Designing a nanobody against a Turicimonas phosphodiesterase

A tryptophan, set in a loop between a lysine and a glutamate, was the most distinctive residue of this site on RNA 2',3'-cyclic phosphodiesterase from Turicimonas. Nearby lay a helix mixing small and charged side chains.

Target: MESQPSNIMPSIRTFIAIPCPIEVQERLAKFGEEITEVNPKARLISPFNYHITLAYIGETDTTRVNEIKDLLSFKWEAESFWEINRLGAFSTHKIVYAAGPFSPAIEALGEKVRRLLRQNGFSFDDKPLRPHISLARKASVAPEISFEPIYMSIEKPELFQSGIKINNKLTYIKL

Starting nanobody: EVQLVESGGGVVQPGGSLRLSCVASRIDVSDSFMAWYRQTPGNQRDWLATITTGGYIYYADSVKGRFTVSRDNAKNTVYLQMNSLRPEDTALYYCRDMFSDYWGQGTLVTVSS

Computed backbone of the complex, before any changes:
């Protein structure tokens, strides 16, 4: 039983994502100064929240959380890396992100997860997948910098809860 | 359960060509992402190419321009045409169904004079 406003409701906000490994978090976090230089009002995202979203479910009945976790128990060998080689911006949404070229593994996981959700009666935001790792909000301009590519292992997707603050910081919780 | 059987490996001289086949059962190759990987002893598998459900084909930089993927839905088979082979292409070559995450047994390609 939670003590926040959401504790009265039997739902939580969830999404399915590929987690960002610690060493990749550390490399990406170093872009924070460059992002802030060209976006003075930017709010940097905490590196422990970095991820690649595959499906945003949103309001989720807490009694069905274990069902979703069971859907994600499929076999997956992390035999591929994503070559993160650029920074970009979603100017309308004011997000600066890191990304790489087409990754067959990310796309396959995205399509698989979304098929599992549809087949089991879960709604999700079905906009086309645009793989990216958000680094900052209130940021409309990607810094123009070159950097050595960062290779991210493409791990099995996990279910996360959003909308939780720990020590007054937004924190995505692995369920 | 999904079964993938690779064939067509062998010994070839540098600059030569081989065509690998991956015959699938209990899935339709057109309804999955089908991929080719290769592995040398003591190393992890390296991704080479993927054909998507929509028929789009993507290649690793190391093989782009030399390798070609194709799919024959009637035979439920995916092919890897390998041209301009080099000694560093020597490896065990695997087919993978990325939706079920099943792998074939592999077929050995040796490029040597």
């Amino acid at each position: 039983m939670e003590s926040q406003p959401s504790n009265i409701m039997p739902s939580i906000r969830t999404f399915i994502a590929i987690p960002c490994p610690i060493e990749v978090q550390e490399r990406l976090a170093k872009f924070g100064e460059e992002i802030t230089e060209v976006n003075p009002k930017a709010r940097l995202i905490s590196p422990f929240n970095y991820h690649i979203t595959l499906a945003y479910i949103g309001e989720t009945d807490t009694t069905r959380v274990n069902e979703i976790k069971d859907l994600l128990s499929f076999k997956w060998e992390a035999e591929s890396f994503w070559e993160i080689n650029r920074l970009g911006a979603f100017s309308t949404h004011k997000i600066v992100y890191a990304a790489g070229p087409f990754s067959p593994a990310i796309e396959a996981l995205g399509e698989k997860v979304r098929r599992l959700l549809r087949q089991n009666g879960f709604s999700f935001d079905d906009k086309p997948l645009r793989p990216h790792i958000s680094l900052a909000r209130k940021a409309s301009v990607a810094p123009e910098i070159s950097f050595e590519p960062i290779y991210m292992s493409i791990e099995k997707p996990e279910l996360f809860q959003s909308g939780i603050k720990i020590n007054n910081k937004l924190t995505y919780i692995k369920l | 359960e999904v079964q993938l059987v690779e064939s067509g490996g062998g010994v070839v001289q540098p600059g030569g060509s081989l065509r690998l086949s991956c015959v699938a059962s209990r899935i339709d190759v057109s309804d999955s992402f089908m991929a080719w990987y290769r592995q040398t002893p003591g190393n992890q598998r390296d991704w080479l190419a993927t054909i998507t459900t929509g028929g789009y084909i993507y290649y690793a930089d190391s093989v782009k321009g030399r390798f070609t993927v194709s799919r024959d839905n009637a035979k439920n088979t995916v092919y890897l045409q390998m041209n301009s082979l080099r000694p560093e292409d020597t490896a065990l070559y695997y087919c993978r169904d990325m939706f079920s995450d099943y792998w074939g047994q592999g077929t050995l390609v040796t490029v040597s004079s």

Every structure and every verdict on binding came from computation, not measurement. Numbering runs sequentially along each chain, without an antibody scheme.

The site comprised the target's loop residues Lys75 to Ser80 and Phe102, and a helical face from Pro104 to Arg115. Each candidate was built on the incumbent, the best design so far. Swapped residues always belong to the binder, and the partners they touch to the target.

(1) Thr50→Trp/Arg96→Leu/Phe99→Trp. In CDR2, Thr50 had rested on Pro104. In CDR3, Arg96 had contacted Trp76 and the Glu77 backbone, while Phe99 lay across Ala108, Glu111 and Arg115. Predicted affinity decreased sharply against the starting design. No reliable pose emerged; the tryptophans may have crowded the helix.

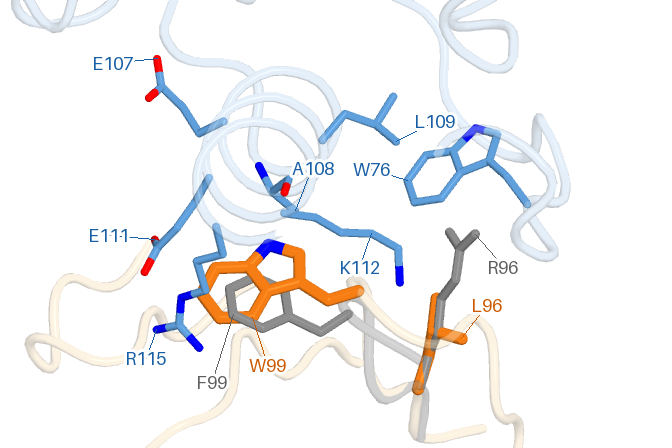
Phe99→Trp and Arg96→Leu, overlaid on the earlier pose near Trp76, Ala108 and Arg115, with old side chains gray, new ones orange and target residues blue. Throughout, dashed lines are the polar contacts of just the one model drawn; the description keeps to bonds found in a majority of the models.

(2) Phe33→Tyr/Ser100→Ala/Asp101→Glu. Phe33 of CDR1 had covered Glu107 and Ala108. In CDR3, Ser100 had grazed Lys112, and Asp101 had hydrogen-bonded along Lys75 to Glu77, close to the latter's negative charge. This variant was predicted to bind less strongly. Its placement was uncertain, leaving the cause open.

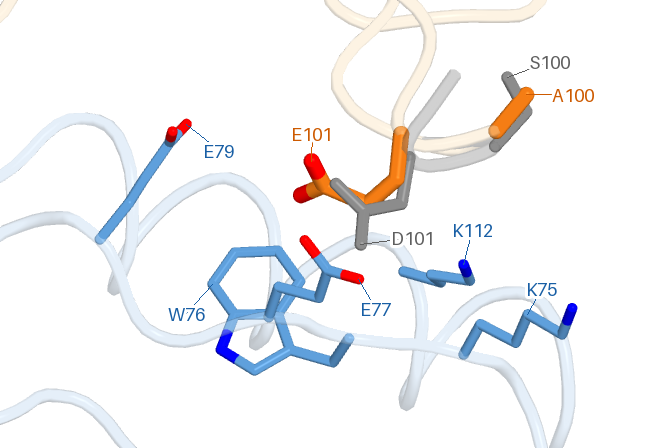
Asp101→Glu and Ser100→Ala beside the target's Lys75, Trp76, Glu77 and Lys112.

(3) Thr52→Ser/Tyr56→Arg/Asp101→Ser. In CDR2, Thr52 had brushed Phe102 and Tyr56 had lacked a steady partner, while Asp101 sat by Glu77. Predicted affinity was greatly improved, and this became the incumbent. Arg56 formed a salt bridge with Glu111, which the binder's Thr53 and Phe33 now also engaged. Ser101 only skimmed the loop, and the binder's Arg45 and Arg96 let go of Glu77. Pairing charges at the helix and removing a repulsion at the loop plausibly both helped, though neither was tested alone.

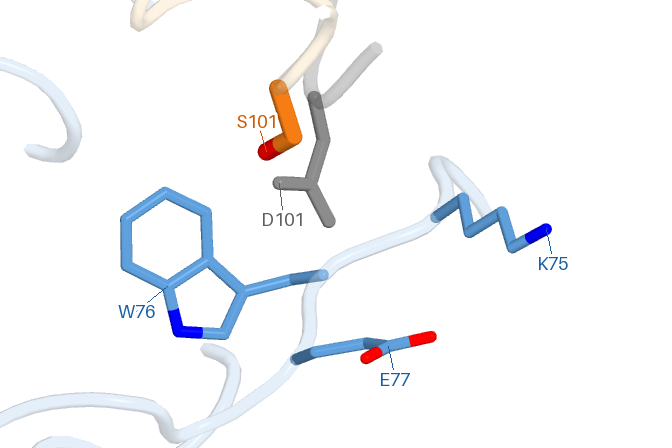
Asp101→Ser beside the target's Lys75, Trp76 and Glu77.

(4) Consider Asp31→Trp/Phe33→Trp/Phe99→Asp. Asp31 of CDR1 had formed a salt bridge with Arg115, and both phenylalanines had lain against Ala108 and Glu111. Relative to the incumbent, predicted affinity was greatly lowered. No dependable structure resulted, but an aspartate near Glu111 could have replaced packing with repulsion.

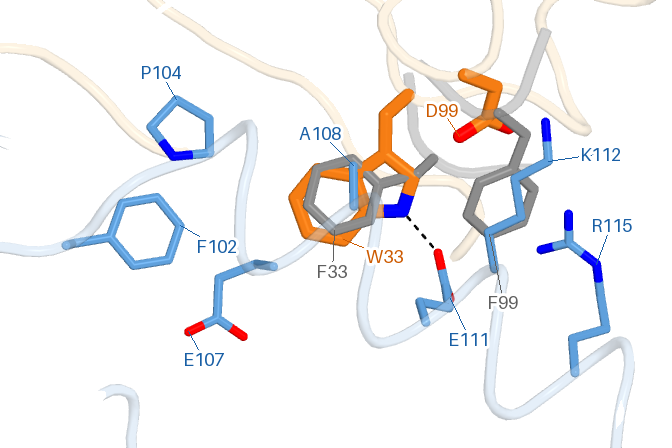
Phe33→Trp and Phe99→Asp near the target's Glu107, Ala108, Glu111 and Lys112.

(5) Asp31→Leu/Tyr58→His/Phe99→Glu. Asp31 had paired with Arg115, Tyr58 of CDR2 had leaned on Phe102, and Phe99 had spanned Ala108, Glu111 and Lys112. Modelled binding was diminished. His58 kept Phe102, while Leu31 scarcely reached Arg115. Glu99 took over that salt bridge but left Ala108 and Glu111, suggesting that a charge pair could not replace the ring's packing.

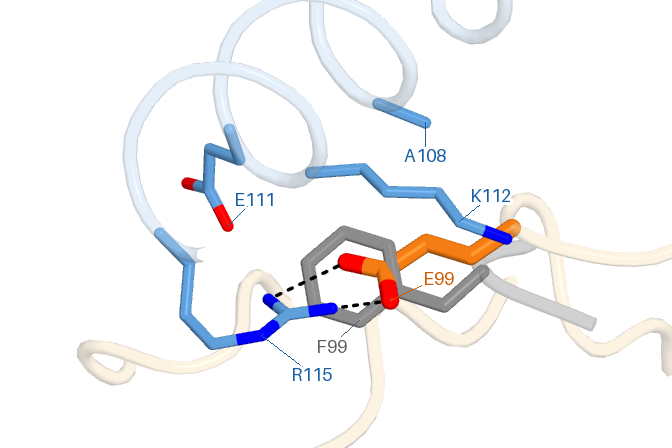
Phe99→Glu among the target's Ala108, Glu111, Lys112 and Arg115.

(6) Thr50→Ile/Thr53→Ser/Phe99→Lys. Thr50 had lightly touched Phe102 and Pro104, Thr53 of CDR2 had hydrogen-bonded to Glu111, and Phe99 had covered the helix. Computed affinity decreased steeply, and the pose was unresolved. Lysine might complement Glu111, but it would also approach the positive Lys112 and Arg115.

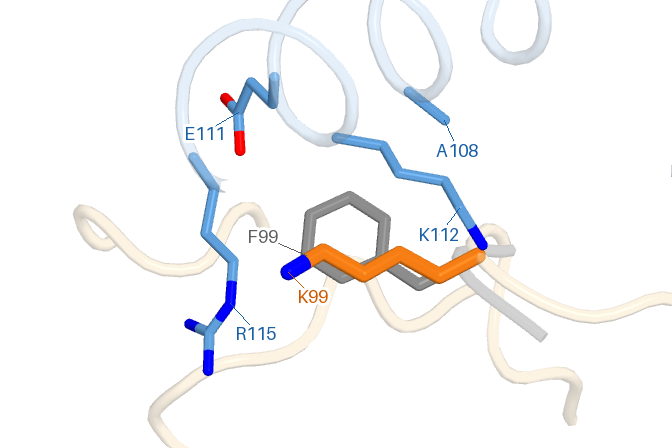
Phe99→Lys, overlaid on the earlier pose by the target's Ala108, Glu111, Lys112 and Arg115.

(7) Phe33→Leu/Tyr58→Met/Phe99→Asn. These three rings had met the target around Glu107, Phe102 and Ala108, respectively. The variant was expected to bind far less strongly and could not be placed reliably. Alanine's small side chain leaves room for a flat ring against a helix, a fit the replacements may have lacked.

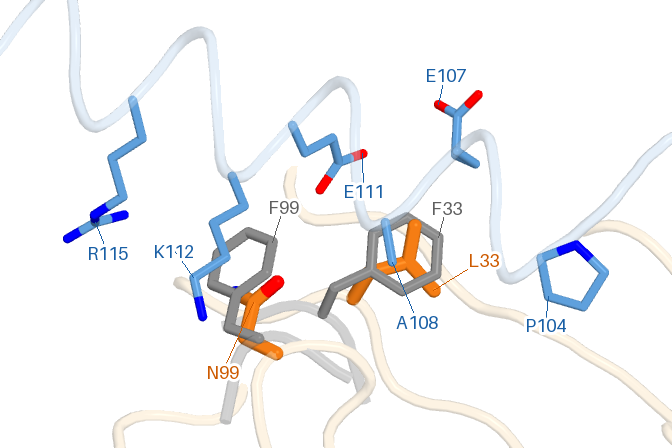
Phe33→Leu and Phe99→Asn near the target's Glu107, Ala108 and Glu111.

(8) Thr53→Arg/Arg96→Trp/Phe99→Leu. Thr53 had bonded to Glu111, the incumbent's Arg96 had formed a salt bridge with Glu79, and Phe99 had lain over Ala108. Predicted affinity was much reduced. With no trustworthy pose, one could only infer that disturbing helix and loop contacts together was costly.

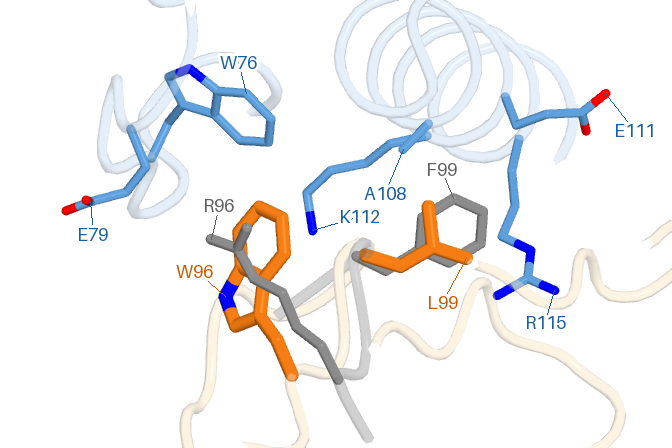
Phe99→Leu and Arg96→Trp with the target's Trp76, Glu79, Ala108 and Glu111.

(9) Consider Asp28→Thr/Thr53→Ser/Ser100→Asn. Asp28 of CDR1 had made no lasting contact, Thr53 had bonded to Glu111, and Ser100 had grazed Lys112. Predicted affinity was raised, and all three swaps were carried forward. Ser53 kept a hydrogen bond to Glu111, Thr28 stayed free, and Asn100 remained marginal. The binder's Tyr58 gained packing and a hydrogen bond with Glu107, but the swapped residues' own contacts did not explain the gain. Ser53 was evidently tolerable, pointing suspicion at the other swaps in candidate 6.

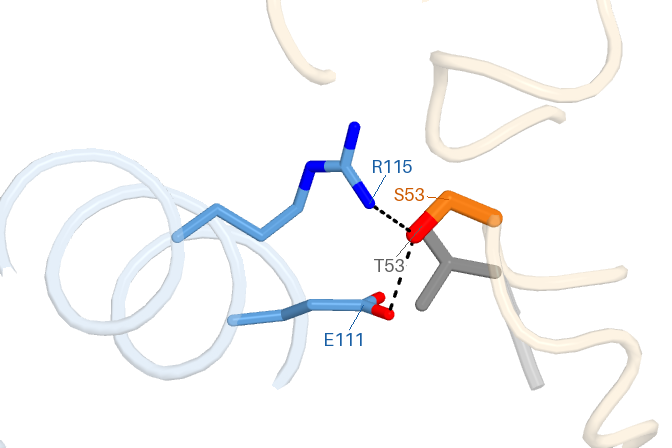
Thr53→Ser beside the target's Glu111 and Arg115.

(10) Phe33→Lys/Ser53→Asp/Phe99→Leu. Both rings had pressed on Ala108 and Glu111, and Ser53 had hydrogen-bonded to that glutamate. Modelled binding was severely diminished, with no credible pose. Asp53 would have faced a like charge, perhaps compounding the loss of aromatic surface.

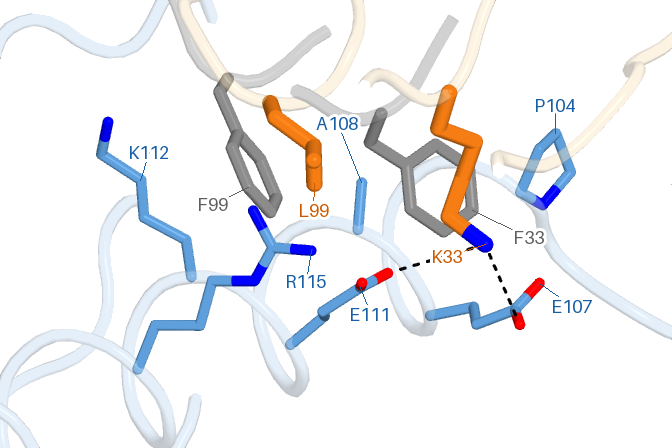
Phe99→Leu and Phe33→Lys near the target's Glu107, Ala108 and Glu111.

(11) Met98→Leu/Phe99→Leu/Ser101→Tyr. In CDR3, Met98 had covered Pro104, Ala105 and Ala108, Phe99 had reached from Ala108 to Arg115, and Ser101 had skimmed Lys75 and Trp76. Predicted affinity decreased greatly. Tyr101 settled against the loop, but Leu98 lost Ala105 and Leu99 packed only against Ala108. The binder's Ser53 and Tyr58 also lost their hydrogen bonds. Extra loop contact apparently could not offset a poorer fit on the helix.

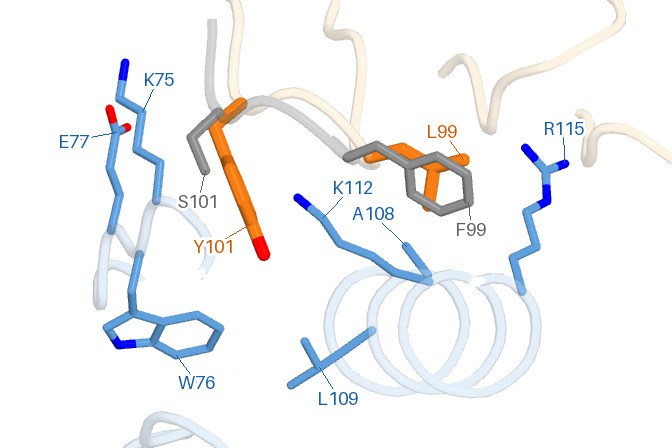
Phe99→Leu and Ser101→Tyr with the target's Lys75, Trp76, Glu77, Ala108 and Lys112.

(12) Asp31→Asn/Phe33→Gly/Ser101→Asp. In this incumbent Asp31 had only brushed Arg115, Phe33 had covered Glu107, Ala108 and Glu111, and Ser101 had skimmed the loop. The variant was predicted to bind much less strongly. Asn31 changed little, Gly33 held no steady contact, and Asp101 bonded to the Glu77 backbone while again approaching its charge. The binder's Arg96 lost Glu79. Missing packing and renewed repulsion were both plausible causes.

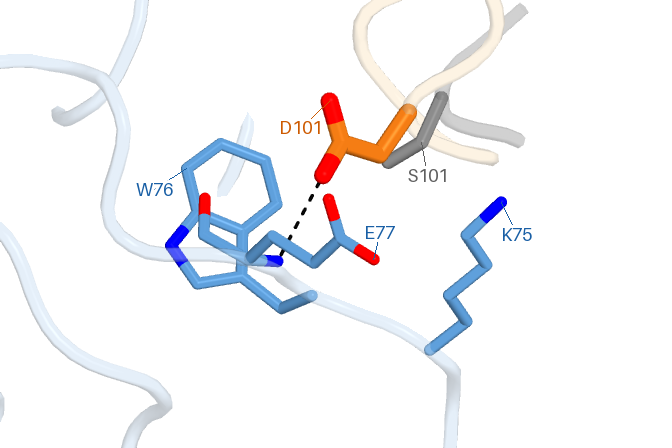
Ser101→Asp beside the target's Lys75, Trp76 and Glu77.

(13) Ser52→Tyr/Arg56→Lys/Phe99→Asn. All three had met Glu111: Ser52 faintly, Arg56 through a salt bridge, and Phe99 by packing. Predicted affinity was sharply reduced. No firm pose was found, and because the Phe99 ring went too, this could not show whether lysine might stand in for arginine.

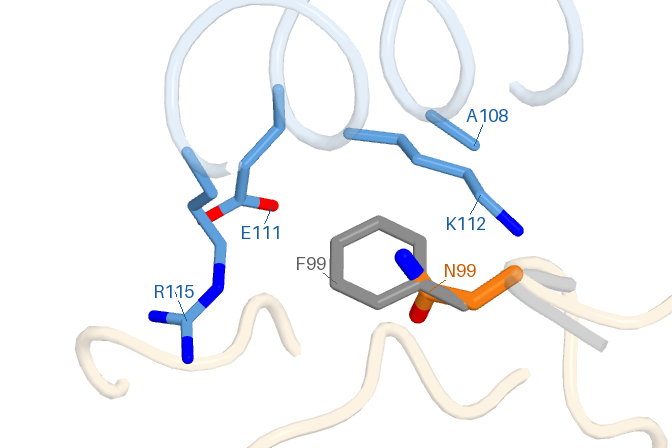
Phe99→Asn, overlaid on the earlier pose by the target's Ala108, Glu111, Lys112 and Arg115.

(14) Consider Ser52→Asp/Gly54→Pro/Arg96→Glu. Ser52 and Gly54 of CDR2 had grazed Glu111, and Arg96 had paired with Glu79. Predicted affinity was lowered by a wide margin. The geometry was uncertain, but both new acids would have faced glutamates, and proline may have strained CDR2.

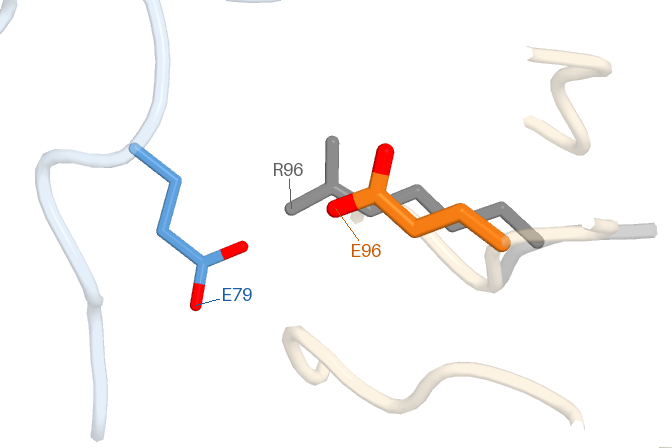
Arg96→Glu beside the target's Glu79.

(15) Phe33→Ala/Ser53→Val/Asn100→Lys. Phe33 had lain on the helix, Ser53 had bonded to Glu111, and Asn100 had brushed Lys112. Modelled binding was greatly diminished. Ala33 and Lys100 found no steady partners, and Val53, lacking a hydroxyl, rested on Arg115. The binder's Phe99 shifted from Glu111 toward the target's Phe74, Trp76 and Leu109, suggesting that the nanobody had slipped out of register.

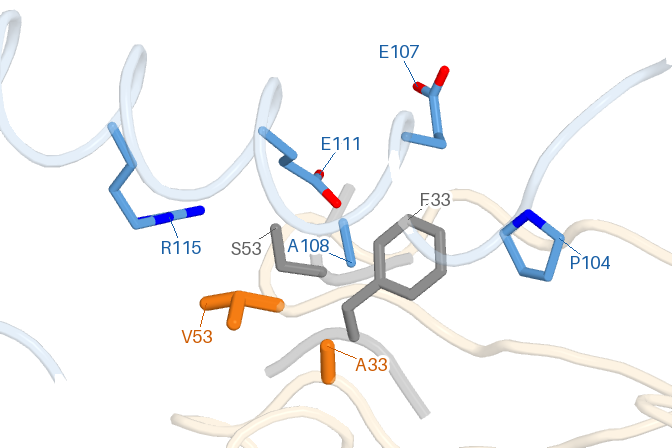
Ser53→Val and Phe33→Ala with the target's Glu107, Ala108, Glu111 and Arg115.

(16) Ser53→Asp/Arg56→Ser/Met98→Ser. Ser53 and Arg56 had held Glu111, while Met98 had covered Pro104, Ala105 and Ala108. Computed affinity decreased heavily, without a convincing pose. The likely costs were an acid beside Glu111, the loss of its counter-charge, and less nonpolar packing.

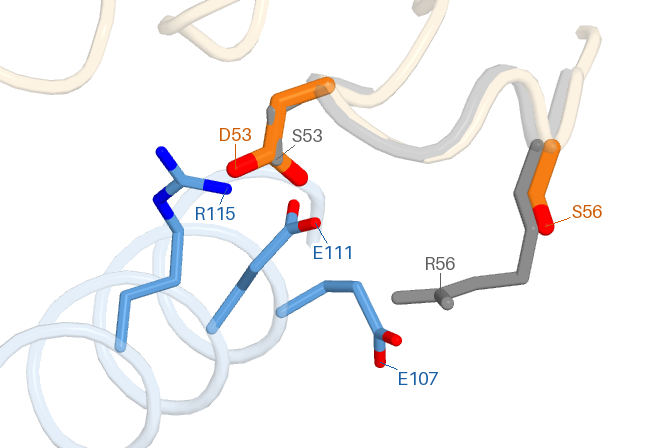
Ser53→Asp and Arg56→Ser, overlaid on the earlier pose by the target's Glu107, Glu111 and Arg115.

(17) Gly54→Ile/Ile57→Leu/Tyr58→Pro. In CDR2, Gly54 had grazed Glu111, Ile57 had lacked a steady partner, and Tyr58 had contacted Phe102 and hydrogen-bonded to Glu107. This variant was predicted to bind more strongly, and it became the incumbent. Ile54 packed against Glu111, Leu57 stayed free, and Pro58 kept Phe102. The binder's Arg56 now formed a salt bridge with Glu107 as well, perhaps using room the tyrosine had vacated. Credit could not be divided among the swaps.

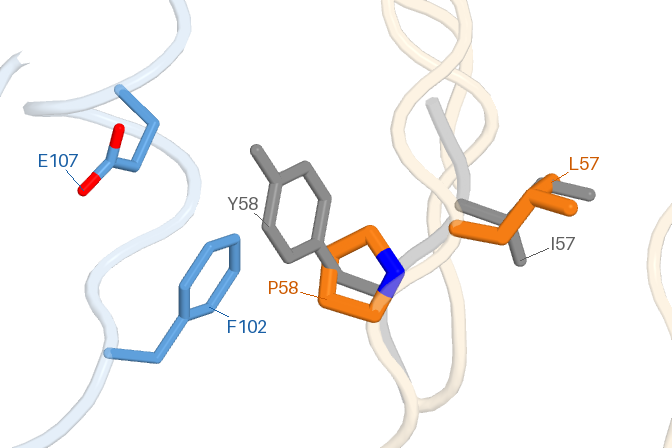
Tyr58→Pro and Ile57→Leu near the target's Phe102 and Glu107.

(18) Ser53→Lys/Ile54→His/Pro58→Val. Ser53 had hydrogen-bonded to Glu111, Ile54 had packed against it, and Pro58 had rested on Phe102. Predicted affinity was greatly reduced. Val58 kept Phe102, but Lys53 hardly reached Glu111 and His54 had no stable contact. The binder's Ser52 lost a hydrogen bond to Glu111, and its Asp31 lost Arg115. Position 53 seemed to need a short hydroxyl side chain more than an opposite charge.

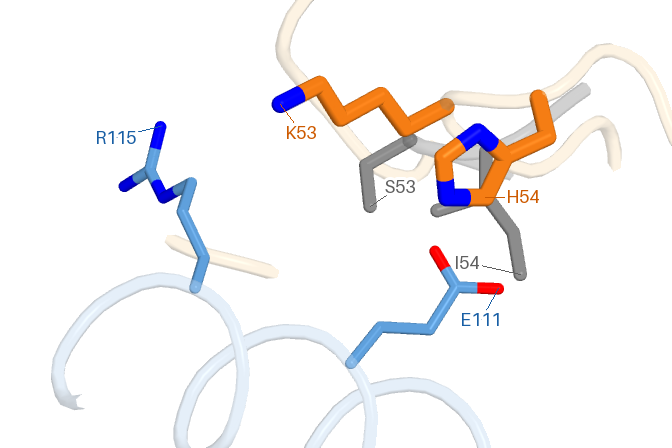
Ser53→Lys and Ile54→His beside the target's Glu111 and Arg115.

The best design was candidate 17, which also carried the swaps of candidates 3 and 9. It was predicted to bind far more strongly than the starting nanobody, with a confidently modelled interface.

Final nanobody: EVQLVESGGGVVQPGGSLRLSCVASRITVSDSFMAWYRQTPGNQRDWLATISSIGRLPYADSVKGRFTVSRDNAKNTVYLQMNSLRPEDTALYYCRDMFNSYWGQGTLVTVSS

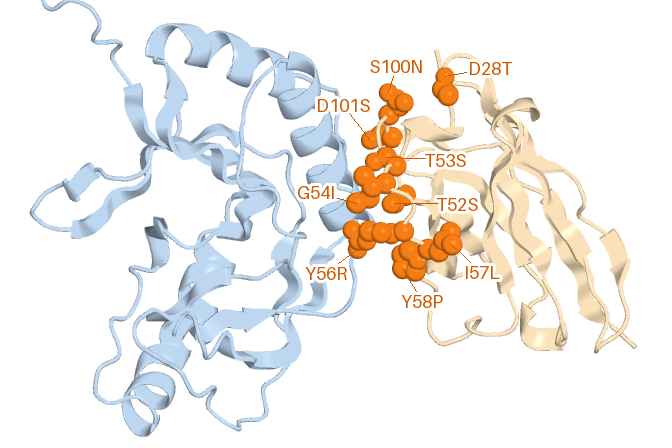
The whole final complex, with the target pale blue, the binder pale orange and side chains that differ from the start as orange spheres.

The predictions favored a binder centred on the target's helix, especially Glu111. That glutamate was served by small hydroxyl side chains at binder positions 52 and 53, isoleucine at 54, and arginine at 56, which also paired with Glu107. They favored phenylalanines at 33 and 99 flanking Ala108, and methionine at 98 over Pro104 and Ala105. Every candidate replacing either phenylalanine fared worse, although always alongside other swaps.

At the edges, the favored design set the binder's Trp47 and Pro58 against the target's Phe102, Asp31 against Arg115, and Arg96 and Trp103 against Glu79, with a small neutral residue at 101. The predictions argued against acids facing Glu77, Glu79 or Glu111, against long or nonpolar side chains at 53, and against giving up helix packing for extra contact with the Trp76 loop.